The target was an IPExxxVDY family protein from Bacteroidota, and the stretch used here may be only one domain of it. The binder was a 94-residue minibinder, built from a sheet of strands followed by two helices. Structures and binding effects alike were computed by a model; nothing was measured at the bench.

Target sequence: MCHSLKILSKGKSGNLSVCHNCDVYHLEFNNLYFEFDNDQFQQFQHFVLEVDSEYWETKYAQVDIKRKIPIPSVQENLVLMFNRQEIQELKALMLYKKSNGFLSVDDIDYKLILN

Starting binder sequence: DNYTYTIGEDSAEFEADDKNGNYYSLDVYYEEDGTEDIFFNLDGKQYTLNLVGPSDEELIAVLENALRLLEKLPPSEEVDAMIAFTRELLAELQ

Structure prediction before any mutation:
Amino acid sequence: MCHSLKILSKGKSGNLSVCHNCDVYHLEFNNLYFEFDNDQFQQFQHFVLEVDSEYWETKYAQVDIKRKIPIPSVQENLVLMFNRQEIQELKALMLYKKSNGFLSVDDIDYKLILN
Amino acid sequence: DNYTYTIGEDSAEFEADDKNGNYYSLDVYYEEDGTEDIFFNLDGKQYTLNLVGPSDEELIAVLENALRLLEKLPPSEEVDAMIAFTRELLAELQ
Repeated sequence: MCHSLKILSKGKSGNLSVCHNCDVYHLEFNNLYFEFDNDQFQQFQHFVLEVDSEYWETKYAQVDIKRKIPIPSVQENLVLMFNRQEIQELKALMLYKKSNGFLSVDDIDYKLILN
Repeated sequence: DNYTYTIGEDSAEFEADDKNGNYYSLDVYYEEDGTEDIFFNLDGKQYTLNLVGPSDEELIAVLENALRLLEKLPPSEEVDAMIAFTRELLAELQ
């Protein structure tokens, strides 16, 4: 649909990009591919950034499944399941910054942004 | 080798995996409007930076910070190559 995609974040398992002309976000993550409008993206971003991985890992500690961390989808009968490493990668893809032109040399330290 | 890199007119990209499977990357994209985008990952240190549209001064500062982080890592063929790649990018900007 969109002719021009701008990459906003990049990692080993995927990337996040946006179409400048239509404000559609594209998220590639392993075998998953999403297209979001702005409101859908903000909601998904919220779910990913707010998920408590440790809580879910503890809750499902006695269940023999490899992926214990749920992220809801818009389908009531579909929940996306991730492991800790996948959630950390996904959080990193959700966190990008646009420069506003006011960064000083002393402000250039972005380490540990929710990794 | 456990690393690859490409330097072109529109982008400079470096990727590596260390012996423990940690992913390292540094990618700079040069946009037609004169802005740059930088994507930097040090998986073994749980560090990531996705910065869209810094000025040349900001990009230089990010690359200098990346060098400082890389120089704290244990030496390896991959880390040495990434340091050399980063220094080459800095030299082009200065």

The site on the target was a strand, K6 to G11, flanked by the L95–S99 loop, with A92, F102, L103, V105 and the I108–L112 tail around it. It mixed positive charge (K6, K10, K12, K97, K98) with greasy patches (I7, L8, L103, I108) and an aromatic residue, Y110.

The starting binder, the first template, met the lysines with acids: E13 and D27 formed salt bridges with the target's K10, and E31 and D37 did so with its K6. F39 lay over I7, L8, S9 and K10. N50 used its side chain to H-bond to the backbone of K10, A92 and L95, while its own backbone paired with K97. Helix residues E58, A61 and V62 covered S99, L103, V105 and I108.

## Mutant 1: E13L + Y23K + E31A + F39L

For the E13L + Y23K + E31A + F39L variant, the predicted strength of binding shrank greatly, so the template stayed as it was. In the template, E13 and E31 formed salt bridges with the target's K10 and K6, Y23 packed against G11 and K12, and F39 covered I7 to K10. The model could not place the mutant with confidence, so no new contacts could be read. A likely factor was charge: two acids were lost and a lysine was added beside a lysine-rich strand.

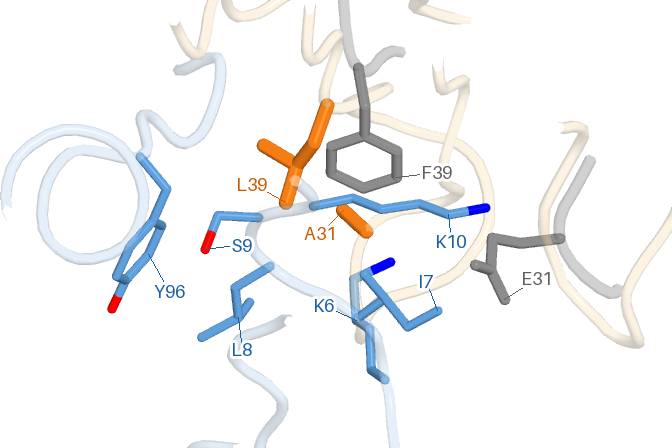
Close-up of F39L and E31A near the target's K6, I7, L8, S9 and K10, with the old side chains in gray, the new ones in orange and the target's residues in blue. Only one of the repeated predictions is pictured each time, with dashes for its possible hydrogen bonds; the text counts only contacts that most of the models share.

## Mutant 2: Y23K + Y47H + L51F

Checked in silico, Y23K + Y47H + L51F looked like a severe binder downgrade, and the template was kept. Y23 had packed on the target's G11 and K12, Y47 on its Y110, and L51 on K97 and S99. None of these contacts could be traced in the mutant, whose placement was uncertain. Y23K probably did some of the harm, since it set a positive charge next to the target's K12, but the three substitutions were not separated.

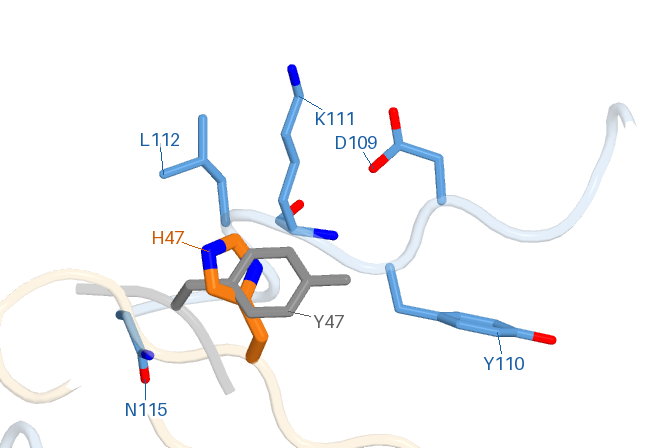
Close-up of Y47H beside the target's D109, Y110, K111 and L112.

## Mutant 3: N41Y + L51F + N65D + T86V

Now, when it came to N41Y + L51F + N65D + T86V, predicted binding to the target got much worse, and the template did not change. The side chain of N41 had H-bonded to the backbone of the target's K10, L51 had packed on K97 and S99, and N65 had sat close to I108. T86, on the second helix, had no steady contact. The model settled on no reliable arrangement for the mutant. Tyrosine is much larger than asparagine, so crowding at position 41 was one possible cause.

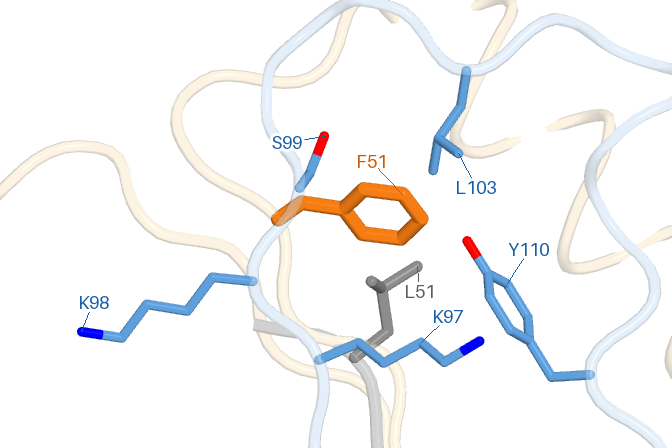
Close-up of L51F near the target's K97, K98, S99, L103 and Y110.

## Mutant 4: L49I + G53L + V62W

According to the prediction, L49I + G53L + V62W made the binder worse at holding the target, though not drastically, and the template stayed. Here the contacts could be read. I49 packed on the target's L103 instead of Y110, W62 on V105 instead of I108, and L53 only came near F102. The binder shifted, and E31 lost its salt bridge with K6, while the side chain of N50 lost its H-bonds to the backbone of K10 and A92. The added bulk of W62 and L53 may have forced that shift, at the expense of polar contacts elsewhere.

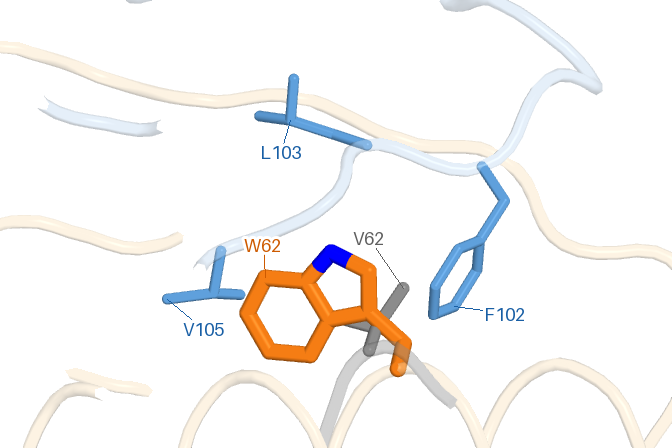
Close-up of V62W among the target's F102, L103 and V105.

## Mutant 5: G8T + N41P + Q46M

For the G8T + N41P + Q46M variant, the strength of binding was predicted to shrink greatly; the template was retained. G8 had no steady contact and Q46 only brushed the target's Q88 and L112, but the side chain of N41 H-bonded to the backbone of K10. The mutant's position on the target was not predicted confidently. Proline has no side-chain group for an H-bond and often disrupts strands, so N41P was the likeliest source of trouble, though it was not tested alone.

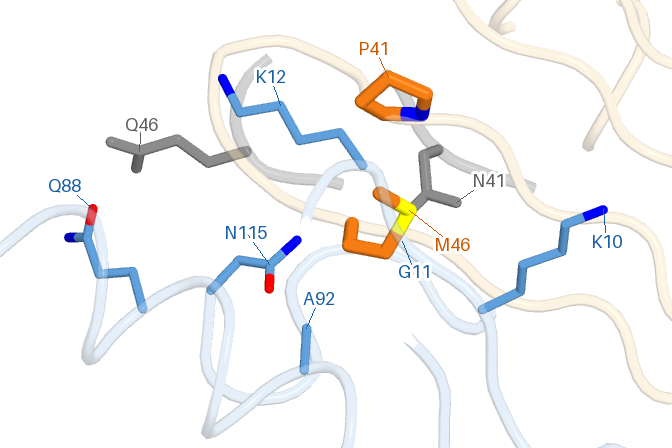
Close-up of Q46M and N41P near the target's K10, G11, K12, Q88 and A92.

## Mutant 6: Y29L + N41E + L42V

Checked in silico, Y29L + N41E + L42V looked like a major binder downgrade, and the template was unchanged. Y29 had H-bonded to the target's K10, and the side chain of N41 to that residue's backbone; L42 had no steady contact. The model gave no dependable placement for the mutant. Leucine's side chain cannot form an H-bond, so Y29L probably cost the design one of its holds on K10.

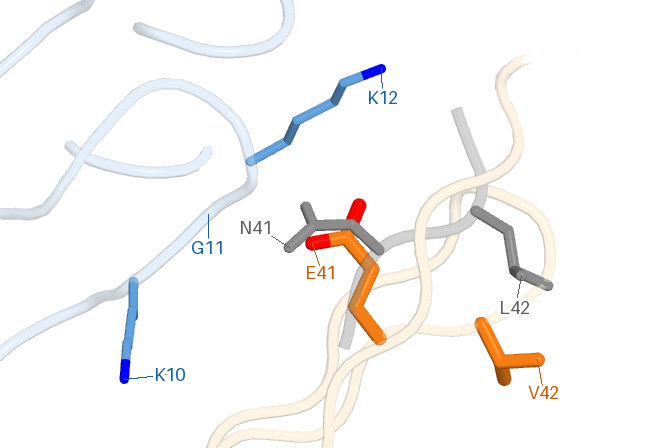
Close-up of N41E and L42V near the target's K10, G11 and K12.

## Mutant 7: Y23K + D27Y + E31R + Y47D

Now, when it came to Y23K + D27Y + E31R + Y47D, binding to the target was predicted to get far worse, and the template carried on. Y23 had packed on the target's G11 and K12 and Y47 on its Y110, while D27 and E31 had formed salt bridges with K10 and K6. No trustworthy pose emerged for the mutant. Charge was the plausible reason: K23 and R31 brought positive groups towards the target's lysines, where the template had an aromatic residue and an acid.

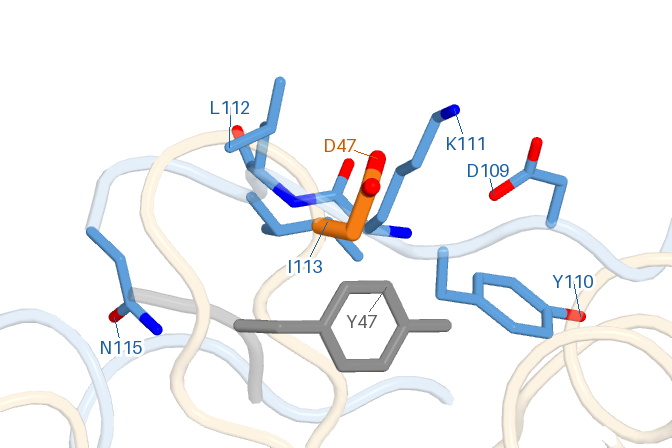
Close-up of Y47D near the target's D109, Y110, K111 and L112.

## Mutant 8: K45E + P54A + A66V

According to the prediction, K45E + P54A + A66V made the binder far better at holding the target. All three substitutions were carried forward in a new template. The contacts did not explain the gain. K45 had only grazed the target's L112, and E45 had no steady contact; residue 54 stayed just within reach of S99; residue 66 touched nothing before or after. E13 even lost its salt bridge with the target's K10, and D27 its packing there, although D27 kept its salt bridge.

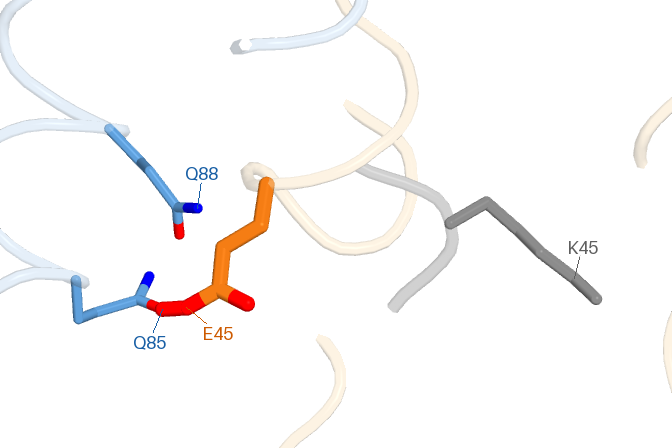
Close-up of K45E near the target's Q85 and Q88.

## Mutant 9: D37L + A61Q + L69T

For the D37L + A61Q + L69T variant, the predicted strength of binding shrank sharply, leaving the template from mutant 8 in place. D37 had formed a salt bridge with the target's K6, A61 had sat near I108, and L69 had no steady contact. The mutant could not be docked with any certainty. The loss of D37's negative charge opposite K6 was a reasonable suspect, but the helix substitutions could also have contributed.

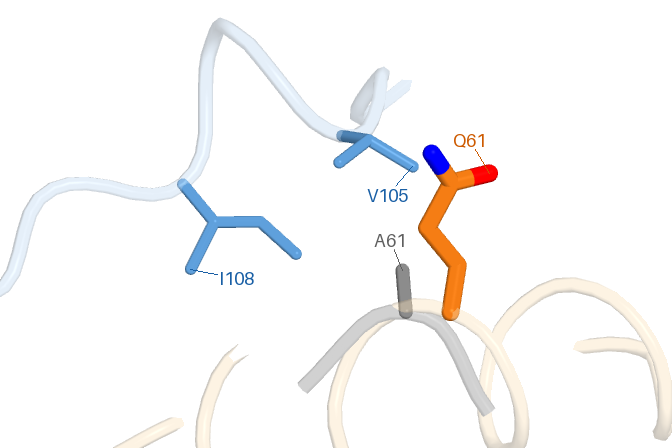
Close-up of A61Q near the target's V105 and I108.

## Mutant 10: F40W + E58K + N65T

Checked in silico, F40W + E58K + N65T looked like a steep binder downgrade, so the template held. K58 lost both E58's H-bond to the target's S99 and its packing on L103. T65 came only close to I108, where N65 had packed on Y110. Residue 40 had no steady contact in either design. The binder also shifted: D27, Y29 and E45 gained packing on the target's K10, I7 and E89, but T48 lost A92, and N50 lost its side-chain H-bond to the backbone of A92 and its backbone pairing with K97. The new packing probably did not make up for those losses.

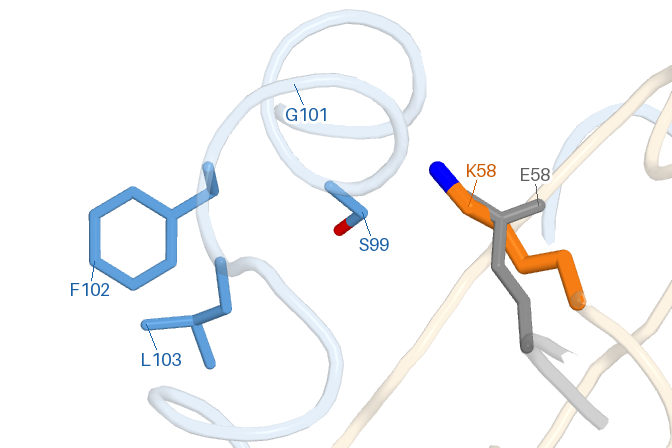
Close-up of E58K near the target's S99, G101, F102 and L103.

## Mutant 11: F40L + E45Q + V52D + A61Y

Now, when it came to F40L + E45Q + V52D + A61Y, predicted binding to the target became far worse, and the template was not replaced. V52 had packed on the target's L8 and K98 while its backbone paired with K97 and S99. A61 had sat near I108, and residues 40 and 45 had no steady contact. The model was unsure where the mutant belonged. V52D probably mattered, because it put a charged group where a greasy one had met L8.

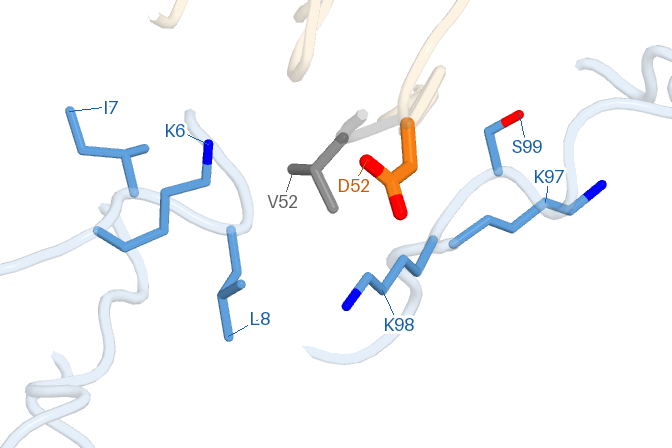
Close-up of V52D near the target's K6, I7, L8, K97, K98 and S99.

## Mutant 12: E13K + F39L + N50M + E58A

According to the prediction, E13K + F39L + N50M + E58A made the binder much worse at holding the target, and the template remained. F39 had covered the target's I7 to K10, N50 had H-bonded through its side chain to the backbone of K10 and A92, and E58 had H-bonded to S99 and packed on L103. E13 was merely near K10. No firm placement was found for the mutant. Methionine cannot replace asparagine's side-chain H-bonds, which was probably part of the problem.

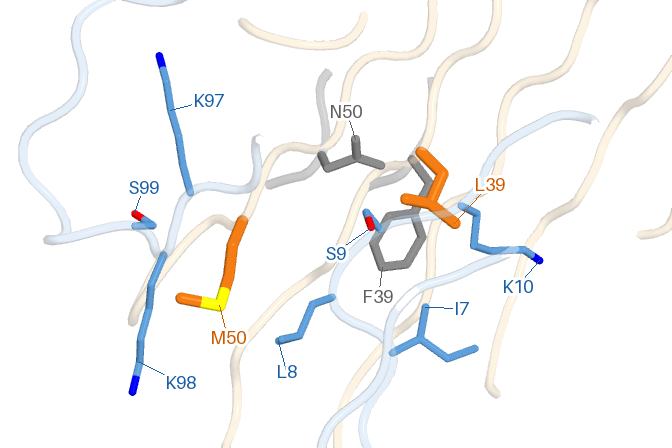
Close-up of N50M and F39L near the target's I7, L8, S9, K10, K97, K98 and S99.

## Mutant 13: D27E + D37Y + F39L + G53R

For the D27E + D37Y + F39L + G53R variant, the strength of binding was predicted to shrink greatly, and the template stood. D27 and D37 had formed salt bridges with the target's K10 and K6, F39 had packed along I7 to K10, and G53 had sat near S99. The mutant's contacts could not be resolved. D27E kept the negative charge, so the loss of D37's acid and F39's aromatic ring were likelier causes.

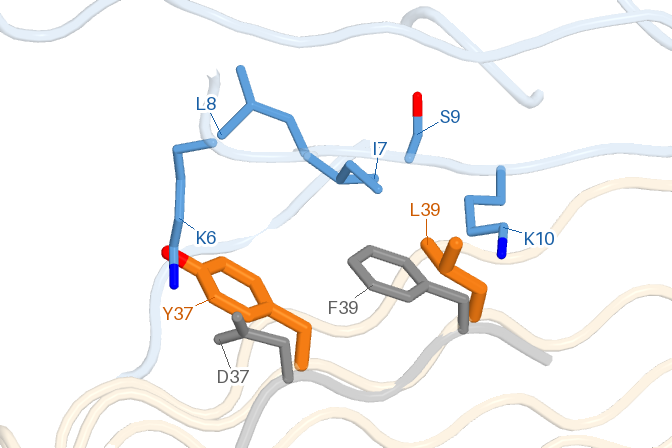
Close-up of F39L and D37Y near the target's K6, I7, L8, S9 and K10.

## Mutant 14: D27E + Y47V + N50D + R68Y

Checked in silico, D27E + Y47V + N50D + R68Y looked like a drastic binder downgrade; the template was kept. D27 had formed a salt bridge with the target's K10, Y47 had packed on L112, and N50 had packed on S9 and Y96 besides making its H-bonds. R68 had no steady contact. Confidence in the mutant's pose was too low to compare contacts. Aspartate is close to asparagine in size but charged, so position 50 may have needed a neutral polar group.

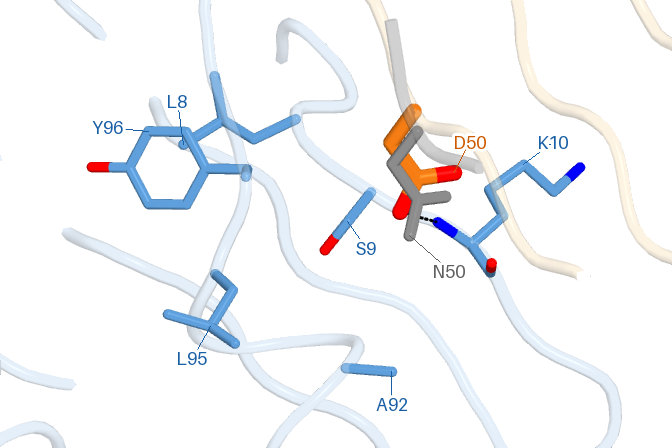
Close-up of N50D near the target's L8, S9, K10, A92, L95 and Y96.

## Mutant 15: D37R + F39Y + N50I

Now, when it came to D37R + F39Y + N50I, binding to the target was predicted to get far worse, and the template was untouched. D37 had formed a salt bridge with the target's K6, F39 had packed on I7 to K10, and N50 had H-bonded to the backbone of K10 and A92. The model did not commit to a pose. D37R probably turned attraction to K6 into repulsion, while N50I removed a polar side chain; their shares could not be separated.

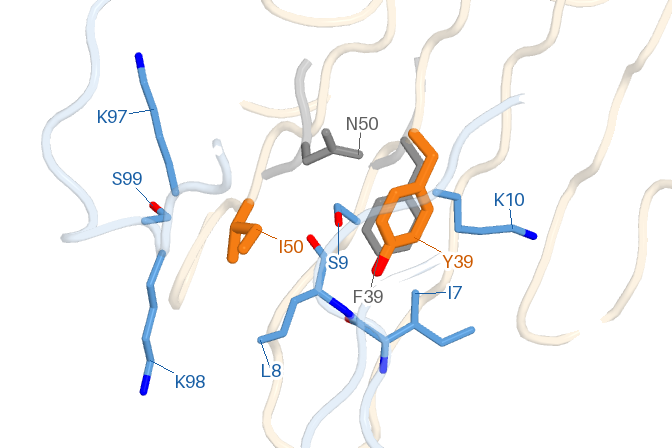
Close-up of N50I and F39Y near the target's I7, L8, S9, K10, K97, K98 and S99.

## Mutant 16: F40L + L51D + G53M + A54N

According to the prediction, F40L + L51D + G53M + A54N made the binder far worse at holding the target, so the template survived. The mutant sat on the target in a different pose. D51 formed a salt bridge with the target's K6, where L51 had packed on K97 and S99. L40 approached I108, and residues 53 and 54 lost their slight proximity to S99. The new salt bridge evidently did not compensate for the changed fit, perhaps because a charged group had replaced a greasy one.

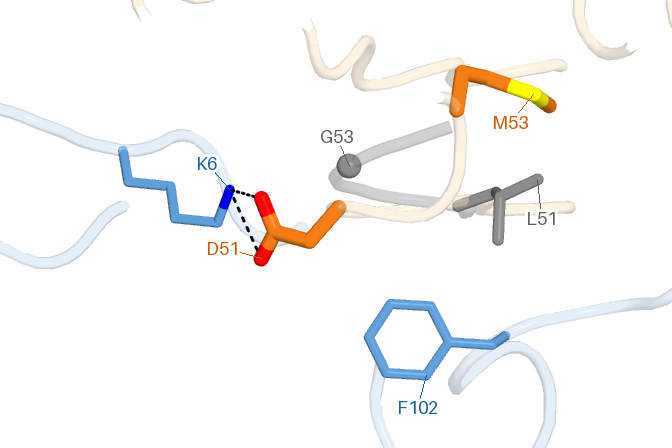
Close-up of L51D and G53M near the target's K6 and F102.

## Mutant 17: E13D + E31A + N50V + L51Y

For the E13D + E31A + N50V + L51Y variant, the predicted strength of binding fell steeply, and the template persisted. E31 had formed a salt bridge with the target's K6, N50 had H-bonded to the backbone of K10 and A92, L51 had packed on K97 and S99, and E13 had sat near K10. The mutant had no clear resting place on the target. Valine has no polar group to replace asparagine's H-bonds, a likely contributor alongside the lost acid at position 31.

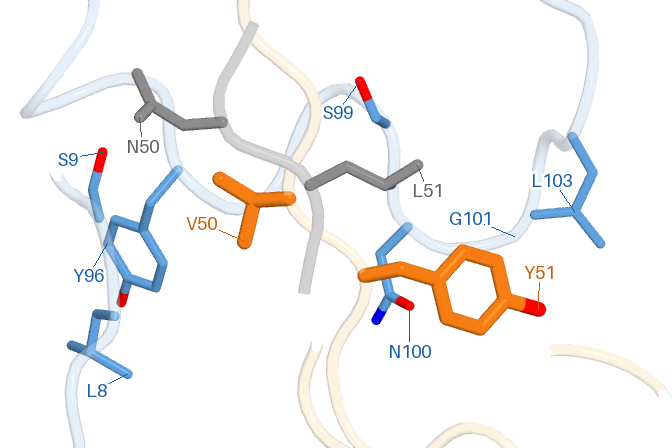
Close-up of N50V and L51Y near the target's L8, S9, Y96, S99, N100, G101 and L103.

## Mutant 18: D17E + D27N + L51F + V52F

Checked in silico, D17E + D27N + L51F + V52F looked like a wash, and the template was not updated. E17 formed a salt bridge with the target's K12, which D17 had only approached, but N27 gave up D27's salt bridge with K10. F51 kept the packing on K97 and S99. F52 kept its backbone pairing with K97 and S99 and spread its packing to K6 and K97 as well as L8 and K98. The gains and the loss probably roughly cancelled.

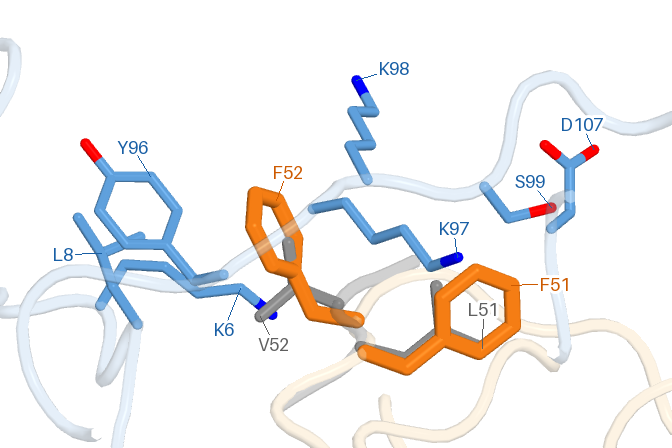
Close-up of V52F and L51F near the target's K6, L8, Y96, K97, K98 and S99.

## Mutant 19: D27W + E36R + T48V + E57M

Now, when it came to D27W + E36R + T48V + E57M, predicted binding to the target got better, and all four substitutions joined the template. W27 gave up D27's salt bridge with the target's K10 but packed on K10 and G11. V48 kept T48's packing on A92 and added L112. The unchanged D17 gained a salt bridge with K12. Residues 36 and 57 had no steady contact before or after. Broader packing from W27 and V48 probably helped, though neither was tested alone.

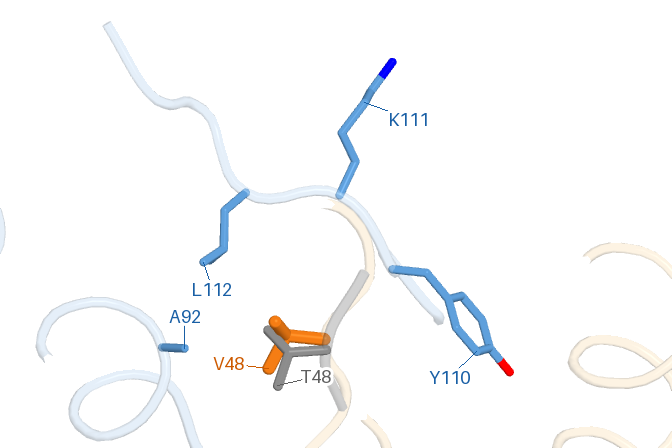
Close-up of T48V near the target's A92, Y110, K111 and L112.

## The best design

The best design was mutant 19, which carried K45E, P54A and A66V from mutant 8 together with its own D27W, E36R, T48V and E57M. It was predicted to bind far better than the starting binder, and its modelled interface was confident.

Final binder sequence: DNYTYTIGEDSAEFEADDKNGNYYSLWVYYEEDGTRDIFFNLDGEQYVLNLVGASDMELIAVLENVLRLLEKLPPSEEVDAMIAFTRELLAELQ

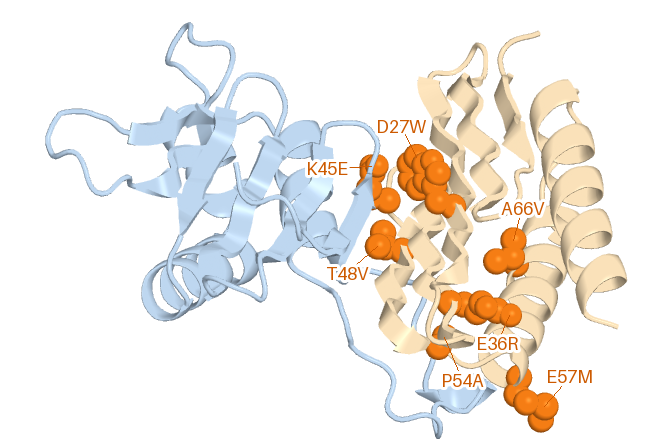
The whole final complex, with the target in pale blue, the binder in pale orange and the side chains that differ from the start as orange spheres.

## What this target wants from a binder

The predictions favored acids facing the target's lysines: E31 and D37 opposite K6, and D17 opposite K12. Every mutant that removed the acid at 31 or 37 fared far worse, though always alongside other substitutions. Position 27 was more flexible. Asparagine was tolerated there in a neutral combination, and tryptophan, packing on K10 and G11, was part of an improved one.

Between these acids, the predictions favored keeping phenylalanine at 39, over I7 to K10, and asparagine at 41 and 50, whose side chains reached the target's backbone. Leucine or tyrosine at 39, and every replacement tried at 41 or 50, appeared only in mutants that fared far worse.

Along the last strand, the favored side chains were greasy or aromatic: Y47 near Y110, V48 over A92 and L112, L51 on K97 and S99, and V52 on L8. Phenylalanine at 51 and 52 was tolerated in one mutant, while aspartate at either position came with a large loss. On the first helix, E58 looked worth keeping for S99 and L103, and V62 for I108.

What to avoid, on these predictions, is added positive charge facing the lysines, buried charge in the greasy strand, and bulk that shifts the binder. Since substitutions were always tested in groups, each of these lessons remains an inference. The large gain from K45E + P54A + A66V, which the contacts did not explain, is a reminder that residues outside the interface can matter too.